# Minibinder interface with the Stn1 N-terminal domain protein

The binder covers a surface made of β-strands, a short helical stretch with its adjoining loop, and the N-terminal tail. It is a mixed surface, with hydrophobic side chains, exposed backbone and charged residues close together. The target is the CST complex subunit Stn1 N-terminal domain-containing protein from Tulasnellaceae, and the sequence used here may be only one domain of it.

Target sequence: MPQQVEYARPTAISSIRSDQVGNKLRLAGRLLCYDNTTNLLLLSSGPSLDCVLVDITLCLAPRRTMPFLREEQVQIMVVGHLERMEERLPCPTLPPYSDPPEVDLSLVLRAILLDPVPELDLALWNASIVNHLPK

Starting design, a 67-residue minibinder: MEEIIQQIKDEFAEFERLKSESGFKFKRGGYIRNFENYKEKFDELVESGDEEKLRRLLQTVKEFVNA

The predicted pose of the binder on its target:
Amino acid sequence: MPQQVEYARPTAISSIRSDQVGNKLRLAGRLLCYDNTTNLLLLSSGPSLDCVLVDITLCLAPRRTMPFLREEQVQIMVVGHLERMEERLPCPTLPPYSDPPEVDLSLVLRAILLDPVPELDLALWNASIVNHLPK
Amino acid sequence: MEEIIQQIKDEFAEFERLKSESGFKFKRGGYIRNFENYKEKFDELVESGDEEKLRRLLQTVKEFVNA
Repeated sequence: MPQQVEYARPTAISSIRSDQVGNKLRLAGRLLCYDNTTNLLLLSSGPSLDCVLVDITLCLAPRRTMPFLREEQVQIMVVGHLERMEERLPCPTLPPYSDPPEVDLSLVLRAILLDPVPELDLALWNASIVNHLPK
Repeated sequence: MEEIIQQIKDEFAEFERLKSESGFKFKRGGYIRNFENYKEKFDELVESGDEEKLRRLLQTVKEFVNA
């Protein structure tokens, strides 16, 4: 079964919907927390409580680390496929005193690329996507 | 299995070709790091002989190269 390779669609985390399951998405957000026992991270849209689970298992290698995953609020660009799980995933533990996230624990982005983007203007990124369709 | 291995090697060669092109985003450390991670996973899977995981890796690498 040949699968077509498609360009990732730039998508605001706040705009992720279940009808995008199966799509290849490009997201940008702030790392809230990462659980290395499940390889799940929680990525925030920034100004809102909207979050998405990202499974980074495909990006991990036995002898290579990703030290930026230990940094608080690091901005990350992620490319992956949105999947719906049959069961709710375990939510990574948030830092103390965090507001409860808005996240669907049955949806996960299965990441194929993680790239720290400290230079990115996240507000501009989100605004650009809302005003223009992904290309 | 040997066909899958060769196909993954071909994708790695395609990434190296794209990396050498001017004006492309593969100069970013994150792209390079993810590429090196995929190469390390590939080496482990070849040693273990796990064809199912190699097939999954092939698709993943194809999607990564066409990011």

All structures and outcomes described here come from computation, and none is a laboratory measurement.

In the starting model, binder helix 2 runs along target residues L58 to R64 and crosses the strand carrying target I112, L113 and L114. The binder loop before that helix reaches target D115 and E119, while helix 3 and the binder's C-terminal end lie near target V5, K24 and H81.

Each trial makes one or more script-chosen swaps in the running best and is compared with it. Swaps are always in the binder, and residues belong to the binder unless marked as the target's.

## Helix 2 and the binder's C-terminal end

Trial 1 is R33H+K41M+A67V, and its predicted effect is negative. Before the swaps, K41 in helix 2 hydrogen-bonds to the backbone of target L60, while R33 in the same helix and the terminal A67 only graze the target. The variant cannot be placed reliably, so its contacts are unknown. Methionine cannot donate lysine's hydrogen bond, which is one plausible cost, but the effects of the three swaps cannot be separated. The starting design remains the running best.

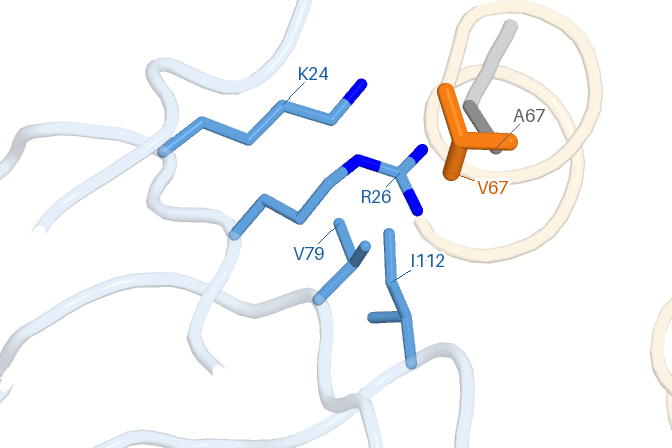
A67V beside target K24, R26, V79 and I112, with the old side chain in gray, the new one in orange and target residues in blue, as in all the close-ups. Each close-up shows one of several predicted models, with close polar atoms joined by dashes; a bond that most other predictions lack is treated as absent in the text.

Trial 2 makes N34Q, and computed binding goes up sharply. N34, in helix 2, rests against target L113 and hydrogen-bonds to the backbone of target L114. Q34 keeps the contact with target L113 but bonds to the backbone of target C59 instead, also nestling against that residue. Nearby, Y31 gains a contact with target D115. Glutamine carries the same amide on a side chain one methylene longer, and that reach probably lets it bridge the target's strand and helical stretch. This variant becomes the running best.

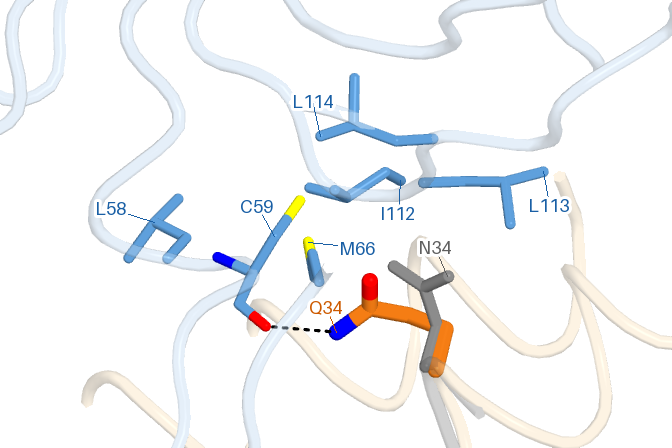
N34Q among target L58, C59, M66, I112, L113 and L114.

With E36L+K41Q+N66Y in trial 3, the modelled interface improves. In helix 2, L36 stays against target R64 but gives up the salt bridge that E36 makes there, and Q41 keeps lysine's hydrogen bonds to the backbone of target L58 and L60. Near the C-terminus, Y66 retains the contact with target V5 and the bond from its own backbone to target K24, and it now also lies against target Y7. E63 loses touch with target V5. The aromatic ring may help by covering more of the target's tail, although no swap is tested alone. All three are carried forward.

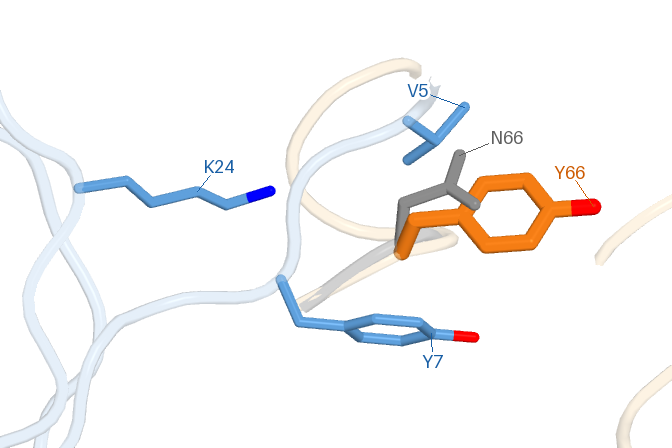
N66Y with target V5, Y7 and K24.

Trial 4, Q34Y, is expected to give a much weaker binder. It removes the helix 2 amide that bonds to the backbone of target C59 while lying between that residue and target L113, and the prediction no longer settles on a dependable binding mode. A rigid ring is probably too bulky for a site that accommodates asparagine and glutamine. Q34 stays.

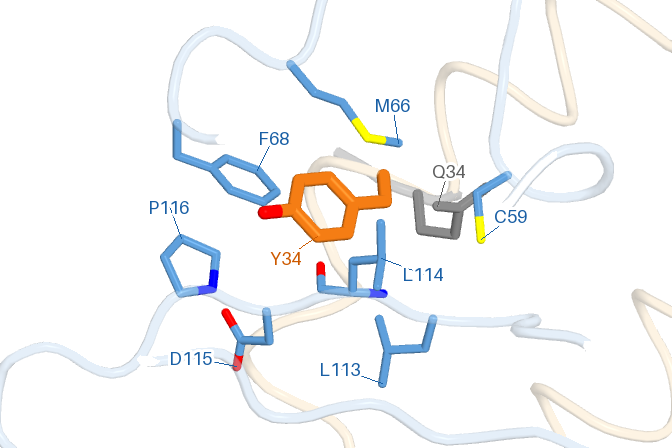
Q34Y laid onto the earlier design's pose, near target C59, M66, F68 and L113 to P116.

In trial 5, Y31E+Q41I+E44I, computed binding goes down steeply. All three positions are in helix 2. Y31 hydrogen-bonds to target R26 and leans on target L113, Q41 bonds to the backbone of target L58 and L60, and E44 touches target P62. The variant has no trustworthy placement. Losing the ring at 31 or the amide at 41 could each be costly, but this trial cannot apportion the loss, and none of the swaps is kept.

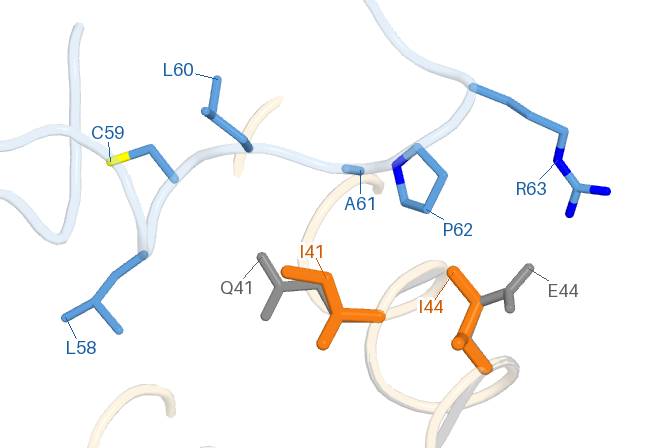
Q41I+E44I laid onto the earlier design's pose, along target L58 to R63.

Trial 6 makes Q41V alone, and the predicted effect is strongly negative. The hydrogen bonds to the backbone of target L58 and L60 disappear, leaving V41 with a nonpolar contact to target A61. Lysine and glutamine both have long side chains ending in a hydrogen-bond donor, which seems to be what this exposed backbone needs. Valine lacks one, as do the methionine and isoleucine tried earlier, and its β-branched shape also suits a helix poorly. The running best keeps Q41.

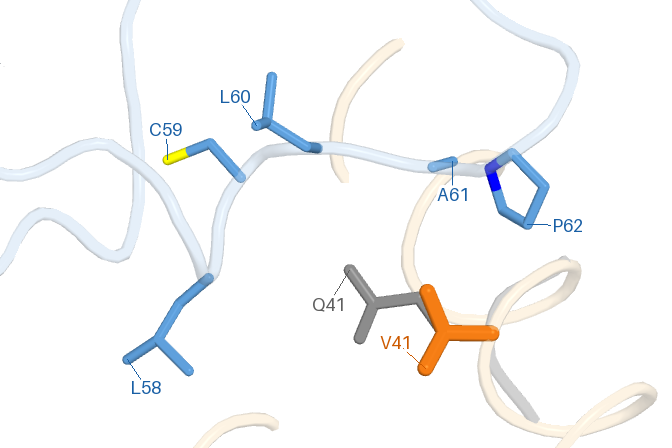
Q41V facing target L58, C59, L60, A61 and P62.

## The flanking loop and the helix ends

Trial 7 is K25E, which leaves computed binding about level. K25, in the loop before helix 2, sits near the similarly charged target R26. Reversing the charge might be expected to turn repulsion into attraction, but E25 forms no lasting contact with the target. Water may screen the charges too well for the sign to matter here. The swap is not adopted.

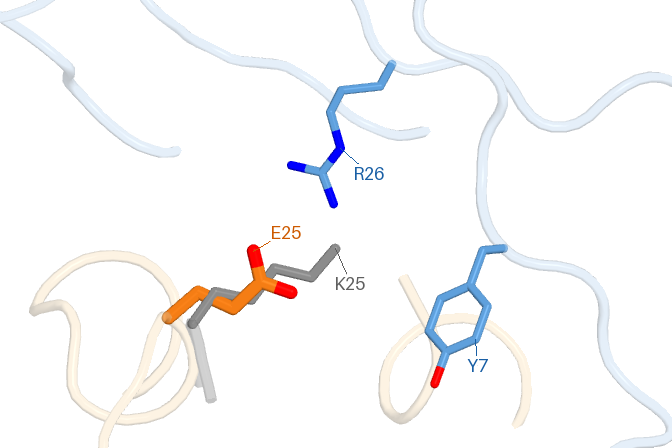
K25E near target Y7 and R26.

The swap in trial 8 is F64Y, and the modelled interface deteriorates. F64, in helix 3, sits against target L113, whereas Y64 only skims target I112 and L113. Elsewhere, E44 loses its contact with target P62. Tyrosine adds just a hydroxyl, but these hydrophobic side chains offer it no partner, and it may push the ring out of position. F64 is retained.

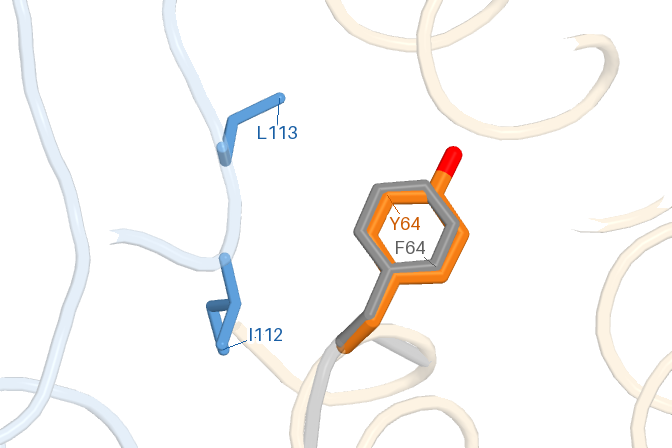
F64Y next to target I112 and L113.

For E44K, trial 9, the predicted effect is roughly neutral. E44 in helix 2 touches target P62, while K44 finds no consistent partner, and E40 also stops resting against target R64. These particular contacts appear to contribute little. The running best is unchanged.

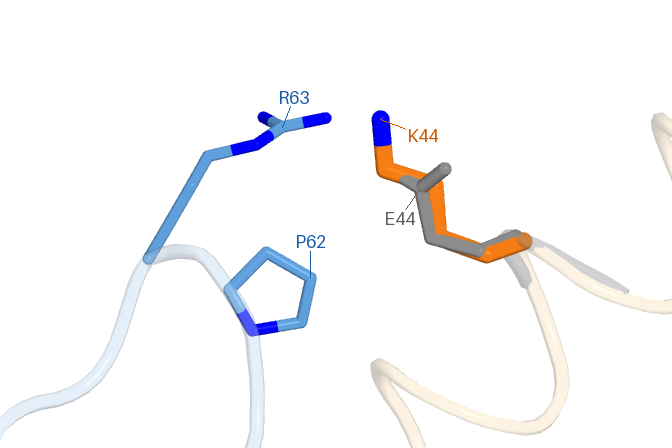
E44K beside target P62 and R63.

Trial 10 introduces F26H, and the design is expected to be a stronger binder. Position 26 lies in the loop before helix 2, and neither side chain holds a steady contact with the target, so the contacts do not explain the gain. An effect on the loop's own shape is possible but remains a guess. H26 joins the running best.

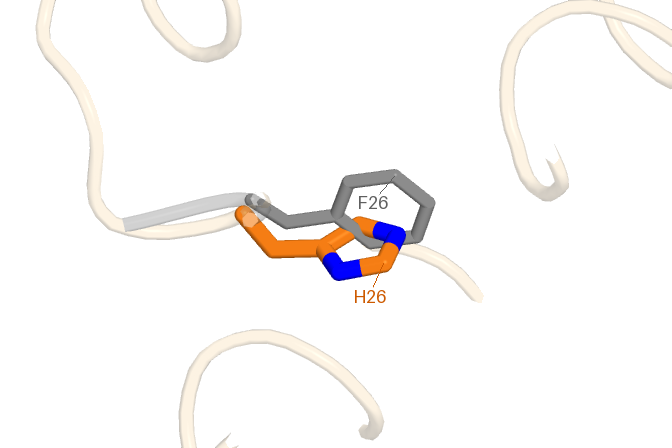
F26H, with no target residue close enough to be drawn.

## The target's charged patches and the strand between them

Trial 11 combines R28W+N37Q+E63D, and the modelled interface deteriorates badly. The loop residue R28 forms salt bridges with target D115 and E119 and a hydrogen bond to the backbone of target P116, and W28 keeps none of this. In helix 2, Q37 still lies against target A61 and R64 but lacks the hydrogen bonds that N37 makes to target R64 and the backbone of target C59. In helix 3, the shorter D63 keeps its backbone bond to target K24 and its contact with target H81, but loses the salt bridge to that lysine.

The neighbours shift too. Salt bridges appear from R33 to target D115 and from E40 to target R64, while Y31, E40 and A67 lose close packing with target D115, R64 and V79, respectively. Every swap removes a polar interaction, so none can be singled out, and all are dropped.

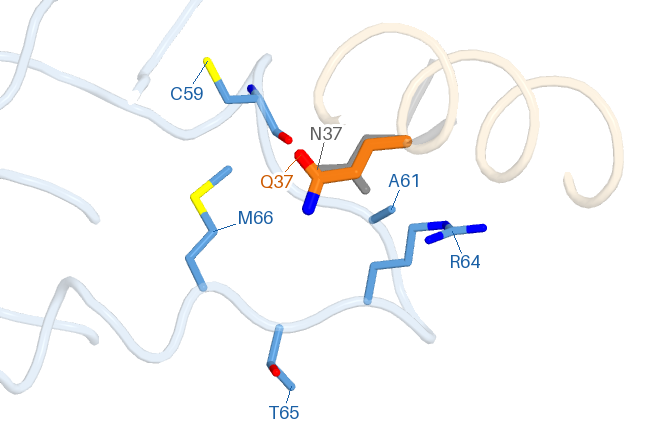
N37Q with target C59, A61, R64, T65 and M66.

With A67Q in trial 12, computed binding goes down. In the running best, the terminal A67 uses its backbone to hydrogen-bond to target R26 and to the backbone of target A8, and it tucks against target V79. Q67 makes only glancing contact with these residues and with target Y7 and K24. The larger side chain probably keeps the chain end from coming close enough for its backbone to bond. A67 stays.

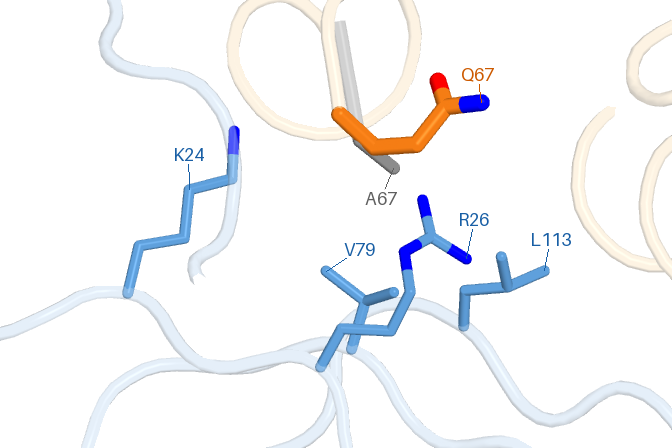
A67Q among target K24, R26, V79 and L113.

Trial 13, R28M, has a negative predicted effect. Methionine is long and flexible but uncharged, and it merely brushes target D115, without arginine's salt bridges to target D115 and E119 or its bond to the backbone of target P116. Y31, E44 and Y66 also lose contact with target D115, P62 and V5, respectively. A new salt bridge from R33 to target D115 and a contact between T60 and target L58 apparently do not make up the difference. The swap is discarded.

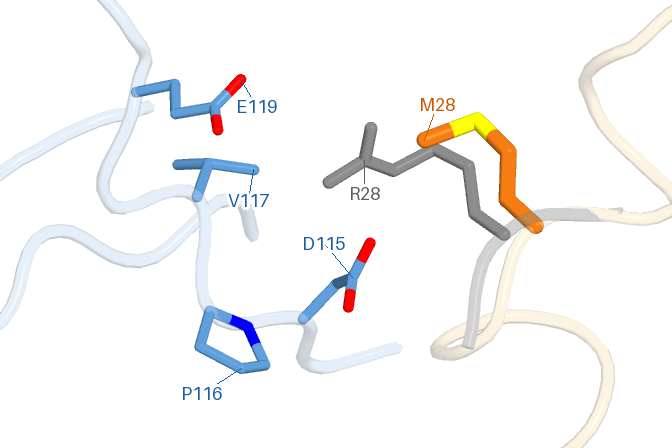
R28M facing target D115, P116, V117 and E119.

Trial 14 makes E63I, and the result is expected to be a far weaker binder. E63 in helix 3 holds target K24 through both a salt bridge and a backbone hydrogen bond, and it lies against target H81. With isoleucine, no reliable arrangement of the complex emerges. Loss of the charge pair is a likely cause, and a β-branched residue may also disturb the helix. The running best keeps E63.

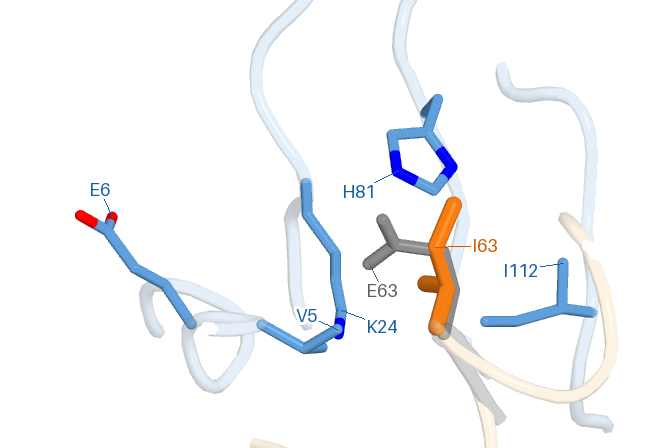
E63I laid onto the earlier design's pose, near target V5, E6, K24, H81 and I112.

In trial 15, F64A, computed binding goes down. The ring's contact with target L113 is lost, and A64 only just reaches target I112. R56 also ends up near target R110, which carries the same charge. Taken with F64Y, this suggests that the site favors a side chain that is both large and nonpolar. F64 remains in place.

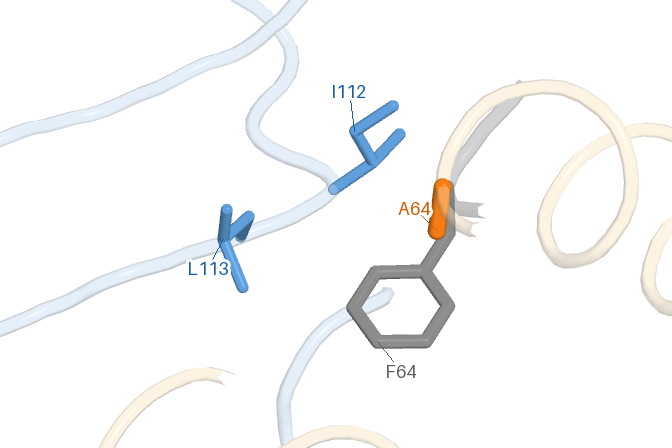
F64A next to target I112 and L113.

Trial 16 is R28K, and the modelled interface deteriorates. Although the charge is preserved, K28 makes only a faint contact with target D115. The salt bridges and the bond to the backbone of target P116 are gone, as is the contact between Y31 and target D115. Positive charge alone therefore seems insufficient: arginine's longer reach and flat guanidinium group can probably serve several acceptors at once in a way lysine's amine cannot. R28 is kept.

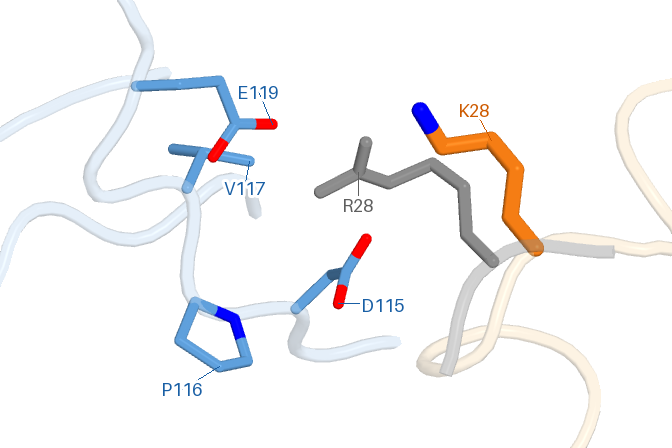
R28K facing target D115, P116, V117 and E119.

## Contacts along the target's loops

Trial 17 brings together Q34K+L36D+E63S, with a strongly negative predicted effect. In the running best, Q34 bridges target C59 and L113, L36 leans on target R64, and E63 pairs with target K24. The variant binds in a different orientation, in which K34 lies against target R70, E71 and E72, D36 has no stable partner, and S63 bonds to the backbone of target Y34. Changing anchors on helices 2 and 3 together probably undermines the original placement, so the new contacts say little about any single swap. The running best stands.

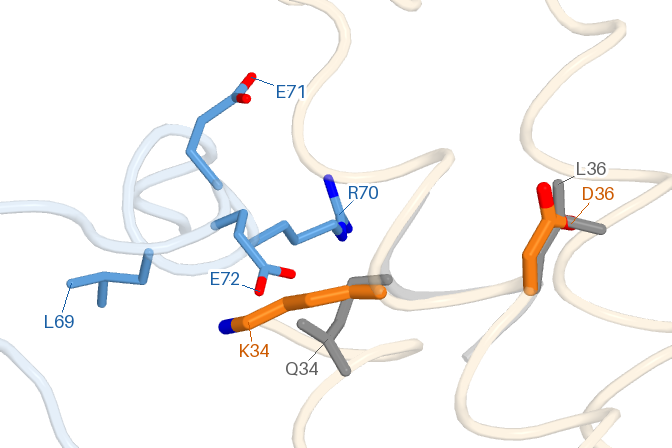
Q34K+L36D with the old binder laid onto the new pose, beside target L69, R70, E71 and E72.

After E44Y in trial 18, computed binding is essentially unchanged. An aromatic ring can stack on proline, but Y44 loses glutamate's contact with target P62 and establishes no steady replacement. As with E44K, the result suggests that this helix 2 position is peripheral. E44 stays.

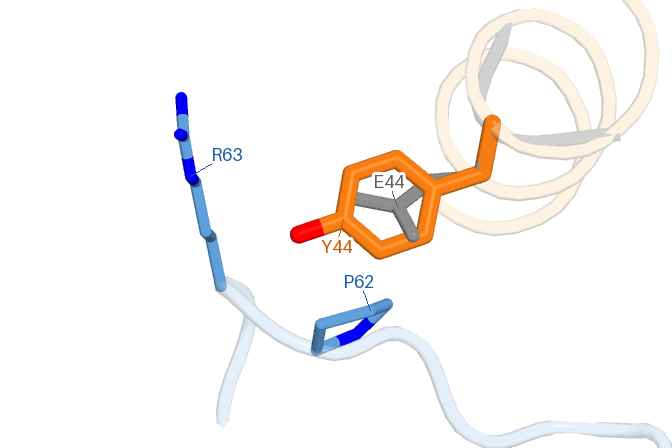
E44Y beside target P62 and R63.

Trial 19, L36E+Q41K+Y66N, reverses the swaps of trial 3, and the design is expected to be a weaker binder. E36 touches target R64 much as L36 does. K41 bonds to the backbone of target L58 and contacts target A61, but lacks glutamine's bond to target L60. N66 keeps none of tyrosine's hold on target V5, Y7 and K24, and its neighbour A67 loses the backbone pairing with target A8. The result supports the trial 3 swaps as a group, without showing which matters most. The reversal is not adopted.

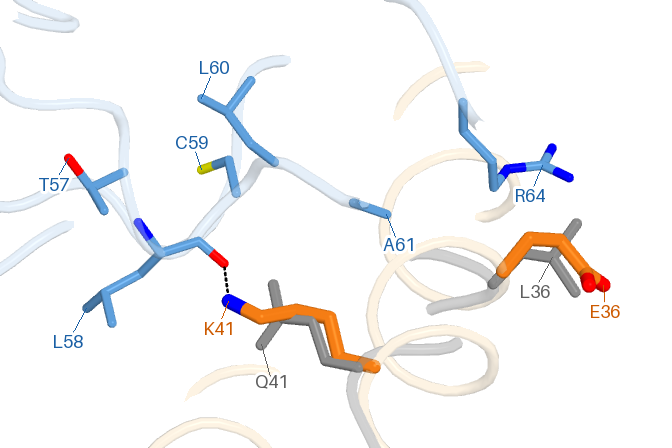
Q41K+L36E along target T57 to A61 and R64.

## The whole interface

The best design overall carries F26H+N34Q+E36L+K41Q+N66Y. It is expected to be a much stronger binder than the starting design, and its interface is predicted with confidence.

Final sequence: MEEIIQQIKDEFAEFERLKSESGFKHKRGGYIRQFLNYKEQFDELVESGDEEKLRRLLQTVKEFVYA

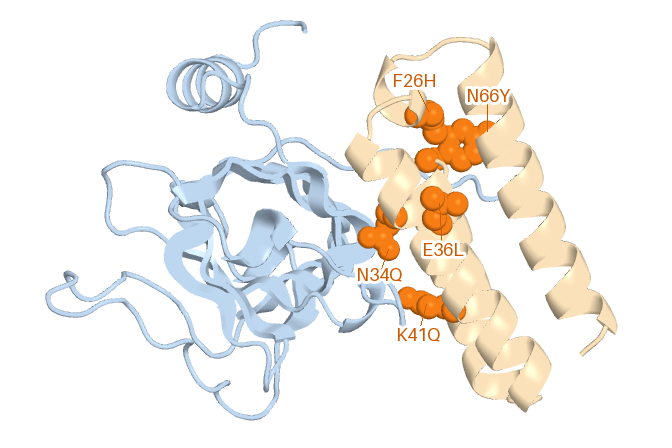
The whole final complex, with the target in pale blue, the binder in pale orange and the side chains that differ from the start as orange spheres.

At the centre of the interface, the predictions favor polar side chains that reach the target's exposed backbone. Glutamine at 34 links target C59 to target L113 and gives the clearest gain from a single swap. Position 41 calls for a long hydrogen-bond donor, such as glutamine, directed at target L58 and L60. N37, Y38 and E40 also bond to target backbone in the model, and Y31 bonds to target R26, although none of these is tested alone.

On either side, the predictions favor specific charge pairs: arginine at 28 for target D115 and E119, and glutamate at 63 for target K24. They also favor phenylalanine at 64 against target L113 and a small residue at 67 that lets the binder's backbone approach. Tyrosine at 66, against target V5 and Y7, is favored as part of a set with L36 and Q41, and histidine at 26 is favored for reasons the contacts do not reveal. Positions 25 and 44 are indifferent to the swaps tried.

The changes to avoid, according to the predictions, are a bulky ring at 34, nonpolar side chains at 41 or 63, an added hydroxyl or a missing ring at 64, a larger residue at 67, and replacing the arginine at 28, even with lysine.